# Mutations in an antibody Fv directed at a bacterial glutathione peroxidase

This site on a bacterial glutathione peroxidase poses a mixed chemical problem. Nonpolar side chains on strands and a short helix lie beside polar loops and charges of both signs, so a binder must cover hydrophobic surface while giving polar groups suitable partners. All structures and binding effects described here are model predictions, not experimental findings.

Target sequence, possibly a single domain of the protein: MTDVLPDRLCVDPDSPFHDADVLAKGIGVRFKGEEKTNVEEYCVSEGWVRLAVGNRVDRRGKALTVKLQGPVEPYVKGE

Starting Fv: VH: EVQLVESGGGLVQPDGSLRLSCAVSGYSIFDFYAMNWIRQTPGKGLEWVASVYYDGSTDYNPSVKGRITISRDGSKNTFYLQMNSLRAEDTAVYYCAKLVRGMGYEYFDVWGQGTLVTVSS VL: DIQLTQSPSSLSASVGDRVTITCRASKSIRSDLLNKLNWYQQKPGRAPKLLIYAASILQSGVPSRFSGSGSGTHFTLTISSLQPEDFATYYCQQAYSDPWTFGQGTKVEIK

Structure prediction before any mutation:
Amino acid sequence: MTDVLPDRLCVDPDSPFHDADVLAKGIGVRFKGEEKTNVEEYCVSEGWVRLAVGNRVDRRGKALTVKLQGPVEPYVKGE
Amino acid sequence: EVQLVESGGGLVQPDGSLRLSCAVSGYSIFDFYAMNWIRQTPGKGLEWVASVYYDGSTDYNPSVKGRITISRDGSKNTFYLQMNSLRAEDTAVYYCAKLVRGMGYEYFDVWGQGTLVTVSS
Amino acid sequence: DIQLTQSPSSLSASVGDRVTITCRASKSIRSDLLNKLNWYQQKPGRAPKLLIYAASILQSGVPSRFSGSGSGTHFTLTISSLQPEDFATYYCQQAYSDPWTFGQGTKVEIK
């Protein structure tokens, strides 16, 4: 049975798109058909991901990210 | 299939230097989130030593800062650990390991077989 | 630094036994509902192998007799029916803050 995943999901607890219950399932993301291992946020309908830049953080201690456009497919790892 | 093979270990005198290599096959080192060195001693167990991230940034355990440098060479699909001013406490098996960062989690999914560094007195 | 203390340091058990290993963190390693704790198995002469990440998520290819649980500062690894190939040392590792740290290990010996 395939889980229905949100259109947009973010690891930052302060984001309105944060969903701790979904994140706790172990979420992977394919971007342009390839698995990405540094995704901090995705949006399927708008077609983008935010990727962590190394271990760098901003002044609030949040991960620095870059936004890339393209097809996004989230999935539950192990399915 | 991703494989990591460490080399360059051996016997070295105190205050000496040594360069370890981690050769990667089956995958480009630039497609990993981060490459890492982790060392293991019978008395202290496992200790993270250093990371190099896909963007070239590096991070070090404070216990080794100033003496150790992690680097990479894309043309050889290999990353390195340069160790200077070696001490007896640096005696360990050194593993290279691939760090995975997912949405809210991190772990070391692929490890090499290790290379032994012995610092004699 | 976050210290991880495993209990027991070693144990002996028979094939078929249920084995439970604990890991205590010196402070909480939970971020929201995600517990940043991993479990590794290491056989003699071999590198560690990932079993479980985020406290309870089983790595692909790991037998279902392994399970993880716990939250905050107290975590357990359970082997529901010990097999001869499970003779190894088990390590917990926190991925909550730098530097990443490991527990001291629990050696499982089969009687």
């Amino acid at each position: 049975m395939t889980d229905v995943l949100p259109d947009r999901l973010c690891v930052d607890p302060d984001s309105p798109f944060h969903d701790a219950d979904v994140l706790a399932k172990g979420i992977g993301v394919r971007f342009k058909g390839e698995e990405k291992t540094n995704v901090e946020e995705y949006c399927v309908s708008e077609g983008w991901v935010r990727l962590a830049v190394g271990n760098r953080v901003d002044r609030r201690g949040k991960a620095l990210t870059v936004k890339l456009q393209g097809p996004v497919e989230p999935y539950v790892k192990g399915e | 299939e991703v494989q990591l093979v460490e080399s360059g270990g051996g016997l070295v005198q105190p205050d000496g230097s040594l360069r370890l290599s981690c050769a990667v096959s089956g995958y480009s080192i630039f497609d990993f989130y981060a490459m890492n060195w982790i060392r293991q001693t019978p008395g202290k167990g496992l200790e993270w030593v250093a990371s190099v991230y896909y963007d070239g940034s590096t991070d070090y355990n404070p216990s080794v800062k100033g003496r150790i440098t992690i680097s990479r060479d894309g043309s050889k699909n290999t990353f390195y650990l340069q160790m200077n001013s070696l001490r007896a406490e640096d005696t360990a098996v050194y593993y290279c390991a691939k760090l995975v960062r997912g949405m809210g989690y991190e772990y070391f999914d692929v490890w090499g077989q290790g290379t032994l560094v012995t610092v004699s007195s | 630094d976050i210290q991880l203390t495993q209990s027991p340091s070693s144990l002996s058990a028979s094939v078929g036994d249920r084995v439970t290993i604990t890991c205590r963190a010196s402070k909480s390693i939970r971020s929201d509902l995600l517990n940043k704790l991993n479990w590794y198995q290491q056989k003699p002469g071999r590198a560690p192998k990932l079993l479980i990440y985020a406290a309870s998520i089983l790595q692909s290819g790991v037998p279902s007799r392994f399970s993880g649980s716990g939250s905050g500062t107290h975590f357990t690894l359970t082997i529901s029916s010990l097999q001869p190939e499970d003779f190894a040392t088990y390590y917990c590792q926190q991925a909550y803050s730098d530097p990443w740290t490991f527990g001291q290990g629990t050696k499982v010996e089969i009687k």

Numbering is sequential along each chain. In the starting design, VH Met103 in CDR-H3 lies against a hydrophobic patch of the target, and VH Arg101 forms a salt bridge with target Glu40. CDR-H2 meets the target segment from Ala52 to Asn55, while CDR-L1 rests on the helix beginning at target Ala20.

## VH Y53L

With VH Y53L, predicted affinity is sharply diminished relative to the starting design. The CDR-H2 tyrosine lies against target Gly54 and Asn55, whereas the leucine variant yields no reliable pose. A branched, wholly nonpolar side chain may suit this polar loop poorly, but there are no new contacts to test that inference. The mutation is dropped.

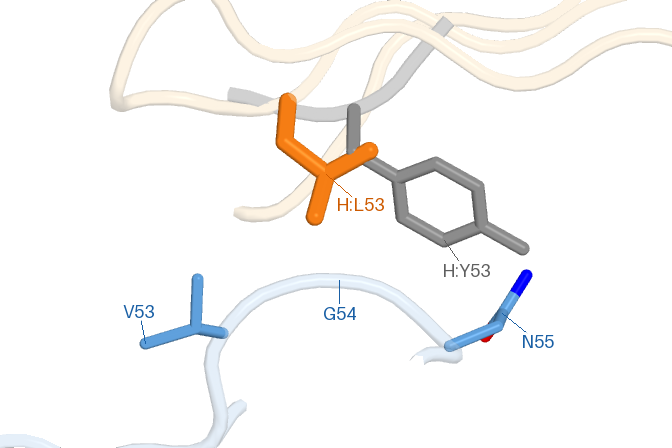
VH Y53L near target Val53, Gly54 and Asn55, with the old side chain in gray, the new one in orange and target residues in blue. These views use one predicted model apiece and draw its polar contacts as dashes; the text counts only contacts that most of the models share.

## VH Y53T/S57Y and VL D98Q

Once VH Y53T/S57Y and VL D98Q are in the sequence, predicted affinity is essentially unchanged. VH Thr53 keeps contact with target Gly54 but loses Asn55. VH Tyr57 covers target Gly54 and Arg56, whereas serine only grazes the loop, so the new ring may compensate for the one removed. In CDR-L3, glutamine remains as marginal to target Asn55 as aspartate. The starting design is kept.

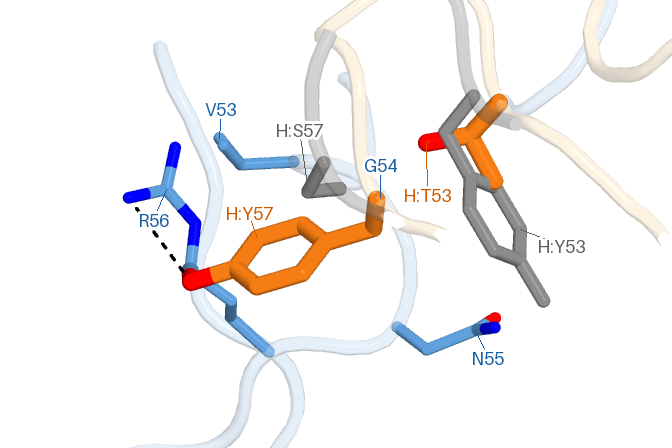
VH Y53T/S57Y beside target Val53, Gly54, Asn55 and Arg56.

## VL I57L

For VL I57L, predicted affinity is up by a large margin. The CDR-L2 isoleucine skims target Ala24, Lys25 and Gly26, while leucine packs against Lys25, plausibly along the nonpolar part of its side chain. VH Tyr33 also gains contact with target Ala52, and VH Asp55 forms a backbone hydrogen bond with target Val53. The gain may therefore reflect a reseating of the Fv more than the local contact. This variant becomes the best design so far.

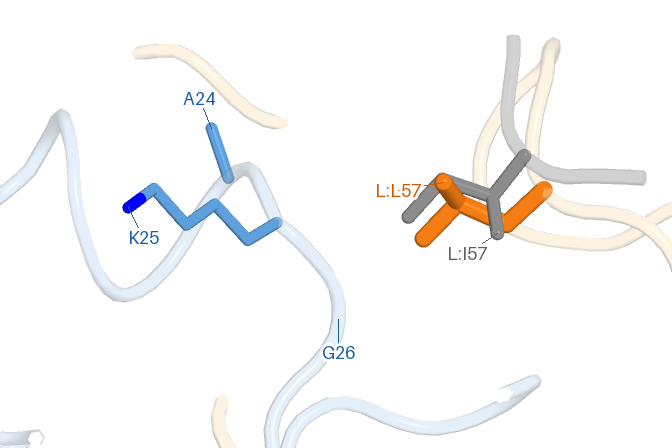
VL I57L beside target Ala24, Lys25 and Gly26.

## VH Y54F/S57N

Once VH Y54F/S57N is made, the modelled interaction is preserved at about the level of the best design so far. Phenylalanine extends the tyrosine's contact with target Val53 to Ala52 and Gly54, and asparagine hydrogen-bonds to target Asn55 as serine does. However, the newly acquired contacts of VH Tyr33 and Asp55 disappear, possibly offsetting the broader packing. Neither mutation is kept.

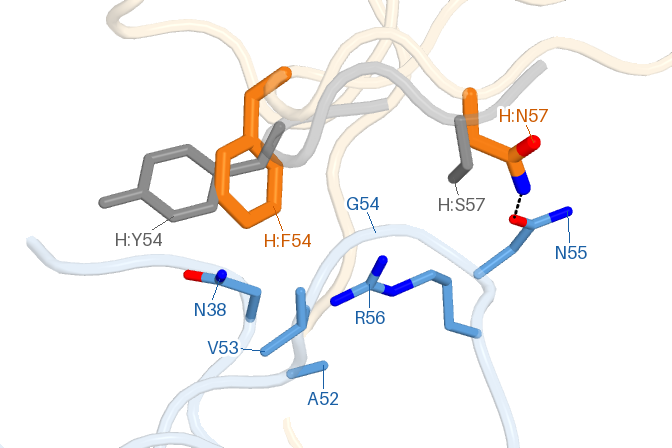
VH Y54F/S57N with target Asn38 and the segment from Ala52 to Arg56.

## VH Y33F/Y53R/Y105S

With VH Y33F/Y53R/Y105S, predicted affinity is greatly diminished, and no dependable pose emerges. In the best design so far, VH Tyr33 and Tyr105 hydrogen-bond to the backbones of target Gly54 and Ile27, respectively, and VH Tyr53 covers target Gly54 and Asn55. Replacing tyrosines across all the heavy-chain CDRs may remove too much support at once, although no single mutation can be blamed. The set is discarded.

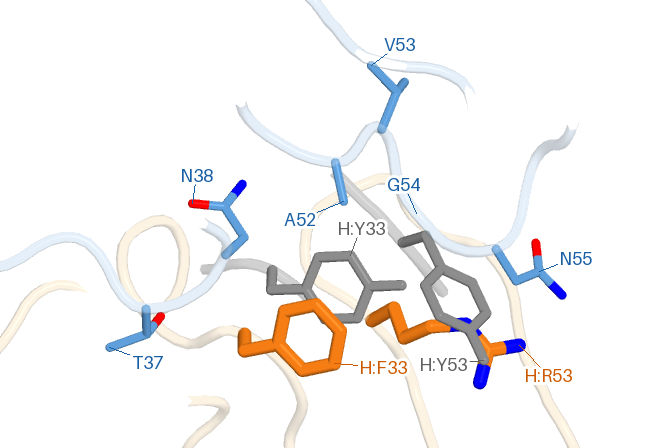
VH Y33F/Y53R near target Thr37, Asn38 and the segment from Ala52 to Asn55.

## VH Y54L/Y105L and VL L34I

Once VH Y54L/Y105L and VL L34I are in the sequence, predicted affinity is higher. VH Leu54 still packs against target Val53 and adds a backbone hydrogen bond to it. VH Leu105 retains target Gly26 and Lys77 but gives up Ile27, while VL Ile34 retains target Leu23 but not Ala24.

Elsewhere, VH Tyr33 reaches target Val53. VH Arg101 and Met103 gain backbone hydrogen bonds to target Thr37 and Val39, respectively, although Arg101 loses packing on Asn38 and Ala52. The smaller side chains may allow closer backbone pairing, but their contributions are not separable. All three mutations are carried forward.

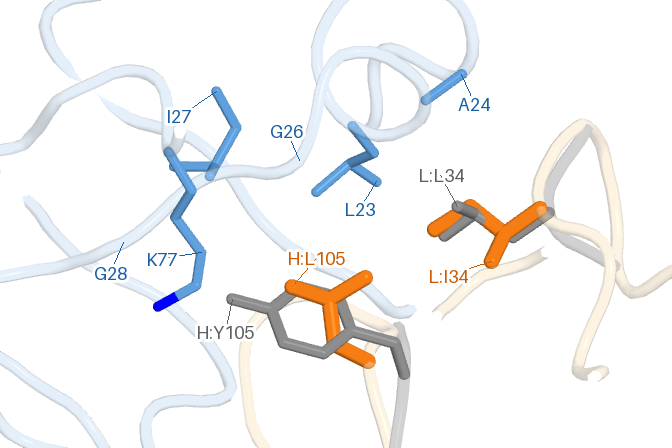
VH Y105L and VL L34I beside target Leu23, Ala24, Gly26, Ile27 and Lys77.

## VH Y33H/Y53T and VL D32T

For VH Y33H/Y53T and VL D32T, predicted affinity is down. VH His33 touches only target Ala52, losing the tyrosine's wider packing and its bond to the Gly54 backbone. VH Thr53 again loses target Asn55, and VL Thr32 lacks the aspartate's hydrogen bond to target His18. The salt bridge to target Glu40 and the bond from VH Ser57 to target Asn55 also disappear. A new backbone bond between VH Gly102 and target Thr37 apparently cannot offset these losses, and the set is dropped.

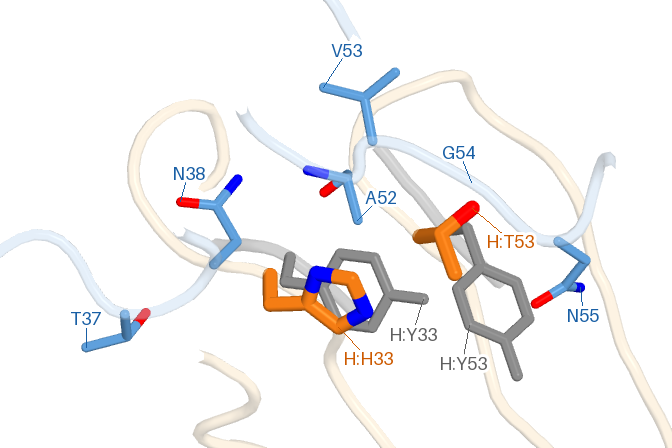
VH Y33H/Y53T near target Thr37, Asn38 and the segment from Ala52 to Asn55.

## VH F32Y

Once VH F32Y is made, the predicted interaction is much the same. Neither ring at this CDR-H1 position makes lasting contact with the target, so the added hydroxyl has no evident partner there. The mutation is not kept.

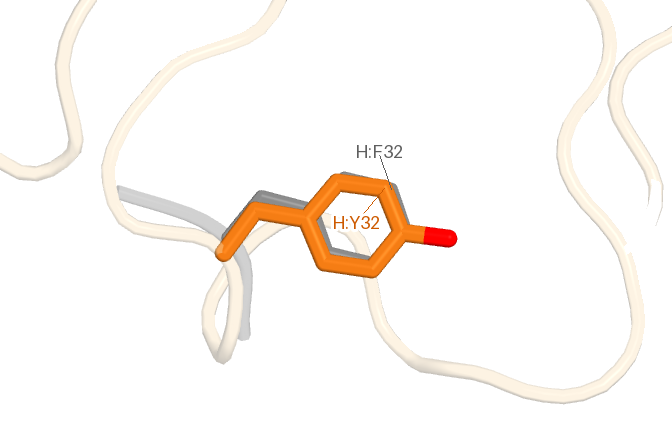
VH F32Y, with no target residue close enough to be drawn.

## VH F30Y

With VH F30Y, predicted affinity is retained. This CDR-H1 position also stays clear of the target with either side chain, and the best design so far is unchanged.

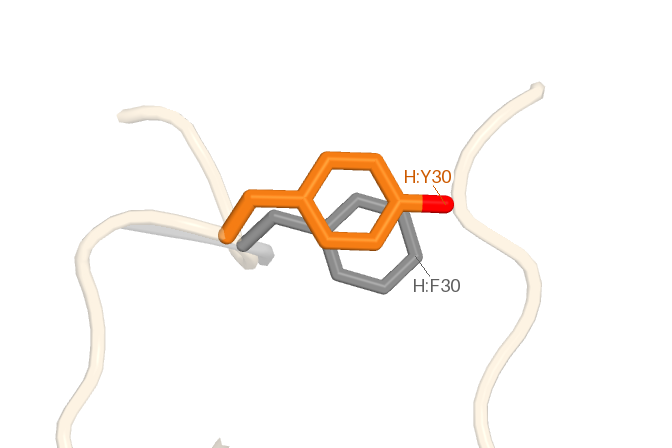
VH F30Y, with no target residue within drawing range.

## VH D55R and VL L33I

Once VH D55R and VL L33I are in the sequence, predicted affinity is much lower. VH Arg55 still touches target Val53, but the backbone bonds from VH positions 54 and 55 to that residue are lost, as is its contact with VH Tyr33. VL Ile33 keeps target Ala20 and Asp21 and adds Ala24. The losses cluster around CDR-H2, suggesting that a long cation is unwelcome near a loop bearing target Arg56, though neither mutation is tested alone. Both are dropped.

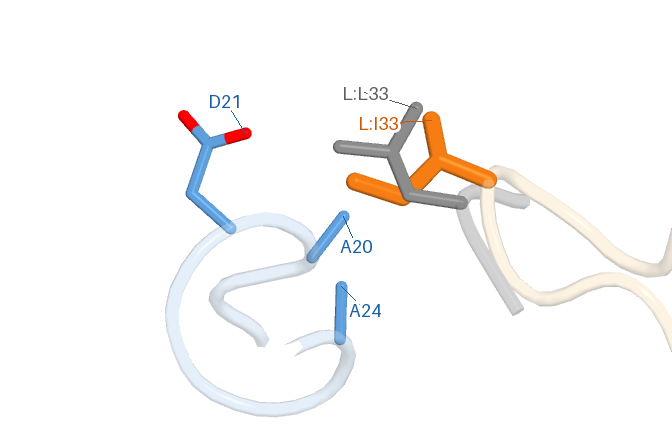
VL L33I beside target Ala20, Asp21 and Ala24.

## VL I34G

For VL I34G, predicted affinity is roughly flat. Glycine gives up the contact with target Leu23. VL Leu33 shifts from target Ala20 to Pro13, VL Asp32 loses its bond to target His18, and VH Met103 loses target Val11, while VH Ser57 gains a bond to the target Asn55 backbone. The side chain at VL position 34 thus appears dispensable, but isoleucine stays for lack of a gain.

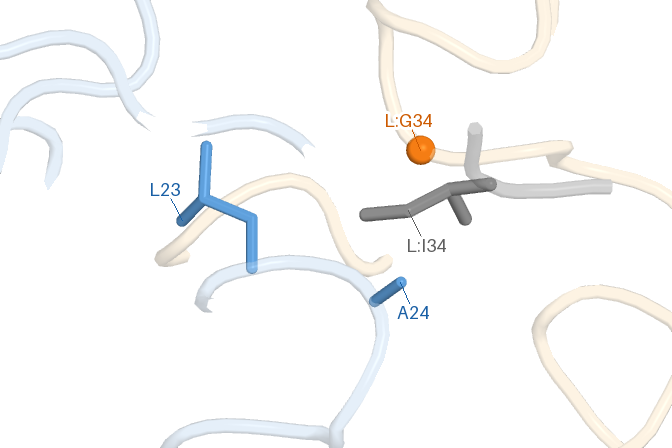
VL I34G beside target Leu23 and Ala24.

## VH L105Y and VL D32N

Once VH L105Y and VL D32N are made, the modelled interaction is severely undermined. The restored tyrosine touches target Gly26, loses Lys77 and does not recover its earlier bond to Ile27. VL Asn32 trades the hydrogen bond with target His18 for contact with Pro13. VL Leu33 and Ile34 also lose target Asp21 and Leu23, respectively. Either the bulkier ring or the missing charge could loosen CDR-L1 from the helix, and the pair is discarded.

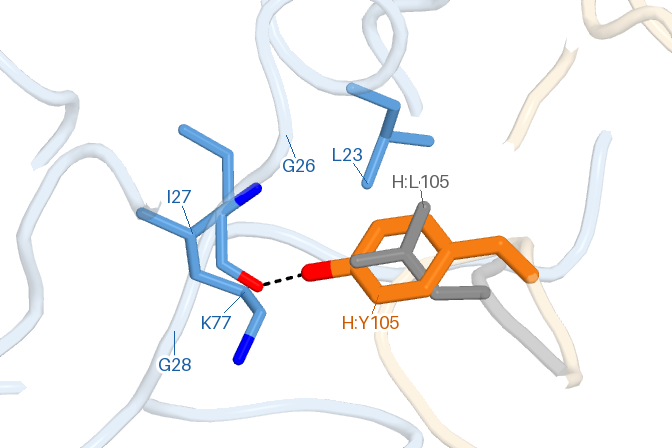
VH L105Y near target Leu23, Gly26, Ile27 and Lys77.

## VL Y53D

With VL Y53D, predicted affinity is retained. The framework tyrosine rests against target Lys77, whereas aspartate makes no persistent contact despite its complementary charge. This packing appears to contribute little, and the mutation is not adopted.

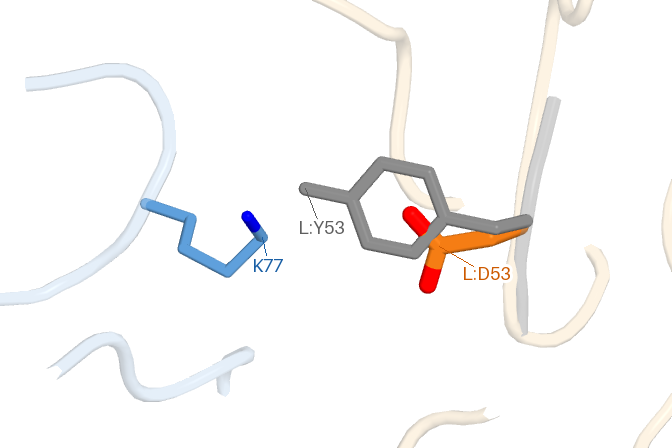
VL Y53D near target Lys77.

## VH F30Y/E106K

Once VH F30Y/E106K is in the sequence, predicted affinity is higher. Neither position makes steady contact with the target before or after mutation. VH Asp59 and VL Asp98 gain hydrogen bonds to target Asn55 as VH Ser57 loses its own. VH Arg101 regains target Ala52, and VH Tyr33 loses target Val53.

Because F30Y alone is neutral in the same background, the gain points to E106K, alone or together with it. The CDR-H3 charge reversal may act through loop conformation or longer-range electrostatics, but the contacts do not establish how. Both mutations are carried forward.

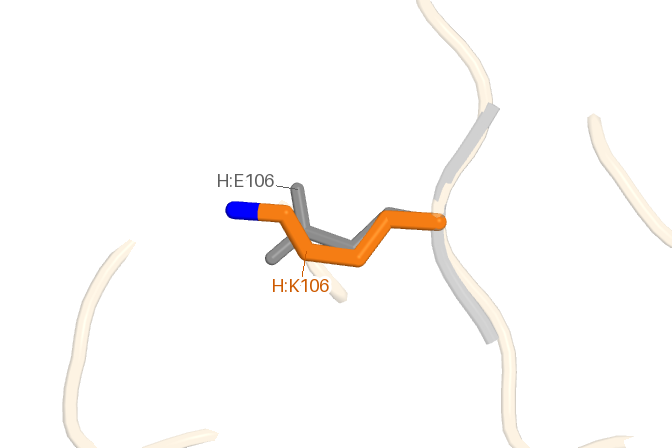
VH E106K, with no target residue near enough to be shown.

## VH I29F and VL L57I

For VH I29F with VL L57I, predicted affinity is about level. Phenylalanine brings a previously noncontacting CDR-H1 position just within reach of target Lys36, and VH Tyr30 and Asp31 gain backbone-mediated bonds to target Lys36 and Thr37, respectively. At VL position 57, both leucine and isoleucine now only brush the target around Lys25. Either the CDR-H1 contacts offset the reversion, or leucine matters less in this background. Neither mutation is kept.

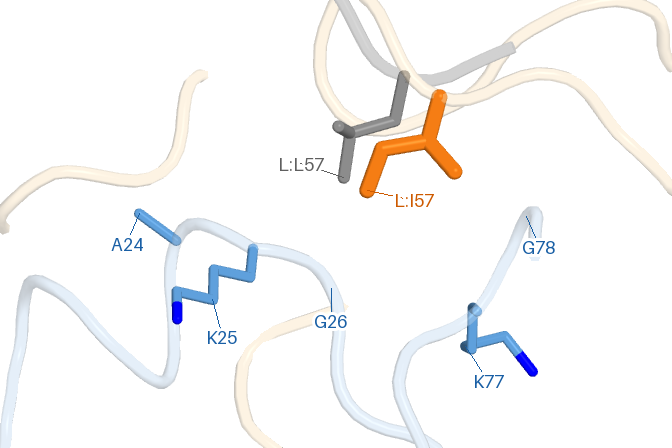
VL L57I near target Ala24, Lys25, Gly26, Lys77 and Gly78.

## VL L33K

Once VL L33K is made, the predicted interaction is preserved. Lysine packs against target Ala20 and Asp21 as leucine does and adds a salt bridge to Asp21, while VH Tyr53 gains a hydrogen bond to target Asn55. The cost of desolvating the charges may cancel the benefit of pairing them. Leucine is kept.

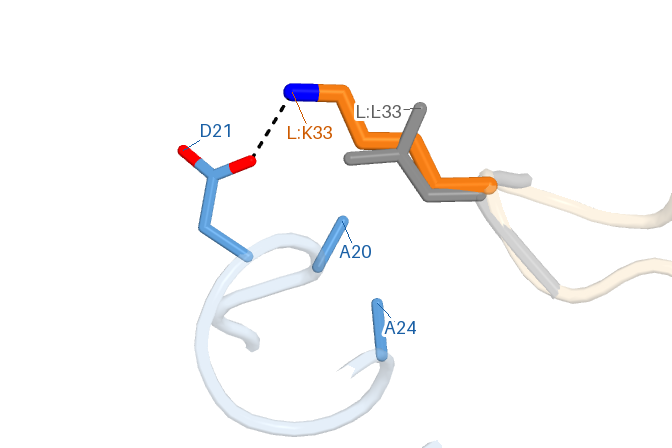
VL L33K beside target Ala20, Asp21 and Ala24.

## VH F32Y and VL L33K

With VH F32Y and VL L33K, predicted affinity is again retained. VH position 32 remains away from the target, and VL Lys33 keeps the leucine's packing while pairing with target Asp21. Mutations that are neutral separately remain so together, and neither is adopted.

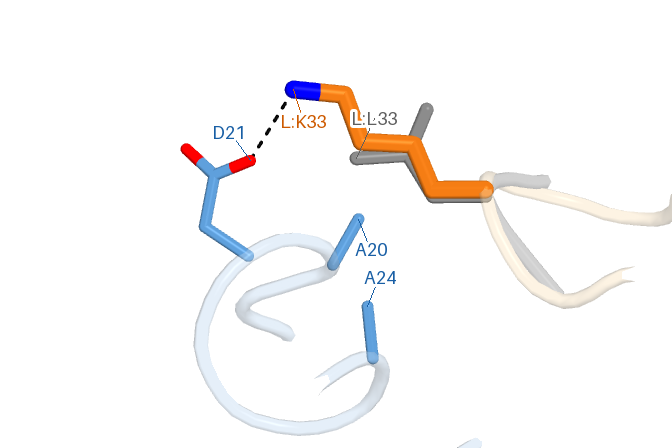
VL L33K with target Ala20, Asp21 and Ala24 in the combined variant.

## The overall best design

The overall best design carries VH F30Y/Y54L/Y105L/E106K and VL L34I/I57L. Its interface is modelled with confidence, and its predicted affinity is far above that of the start.

Final Fv: VH: EVQLVESGGGLVQPDGSLRLSCAVSGYSIYDFYAMNWIRQTPGKGLEWVASVYLDGSTDYNPSVKGRITISRDGSKNTFYLQMNSLRAEDTAVYYCAKLVRGMGLKYFDVWGQGTLVTVSS VL: DIQLTQSPSSLSASVGDRVTITCRASKSIRSDLINKLNWYQQKPGRAPKLLIYAASLLQSGVPSRFSGSGSGTHFTLTISSLQPEDFATYYCQQAYSDPWTFGQGTKVEIK

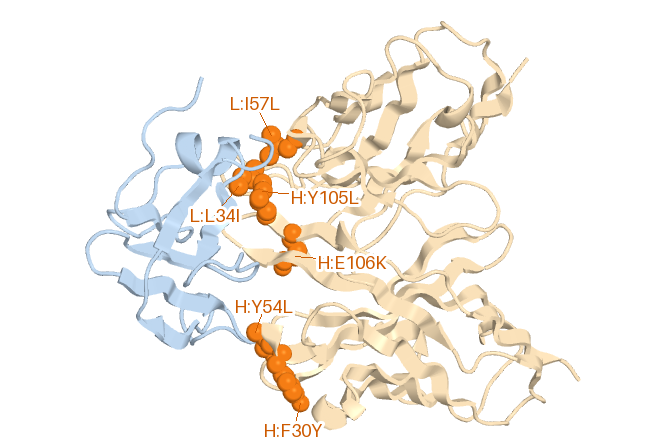
The final complex, with the target in pale blue, the binder in pale orange and side chains that differ from the start as orange spheres.

## What the predictions favor

The modelled interface centers on CDR-H3. The flexible, nonpolar VH Met103 contacts target Leu9, Val11, Leu23, Ile27, Val29, Val39 and Tyr42. VH Arg101 pairs with target Glu40 and bonds to the backbone of Thr37 and Asn38. Neither is mutated, so their importance is inferred from contacts.

Around this center, the predictions favor tyrosines at VH 33 and 53 against the target Gly54 loop, with VH Leu54 and Asp55 pairing with the backbone of target Val53. They also favor aspartates as hydrogen-bond partners for target Asn55 and His18, leucine at VH 105, and lysine at the noncontacting VH 106. Leucine at VL 57 helps in the starting background, though its later value is uncertain. VL 33 accepts leucine or lysine, while VL 34 and 53 tolerate loss of their contacts.

The clearest mutation to avoid is VH Y53L. Arginine at VH 55, replacement of VH Tyr33 or VL Asp32, and a return to tyrosine at VH 105 are also suspect, although each appears only in combination. An added salt bridge or broader packing at the periphery does not by itself ensure higher predicted affinity.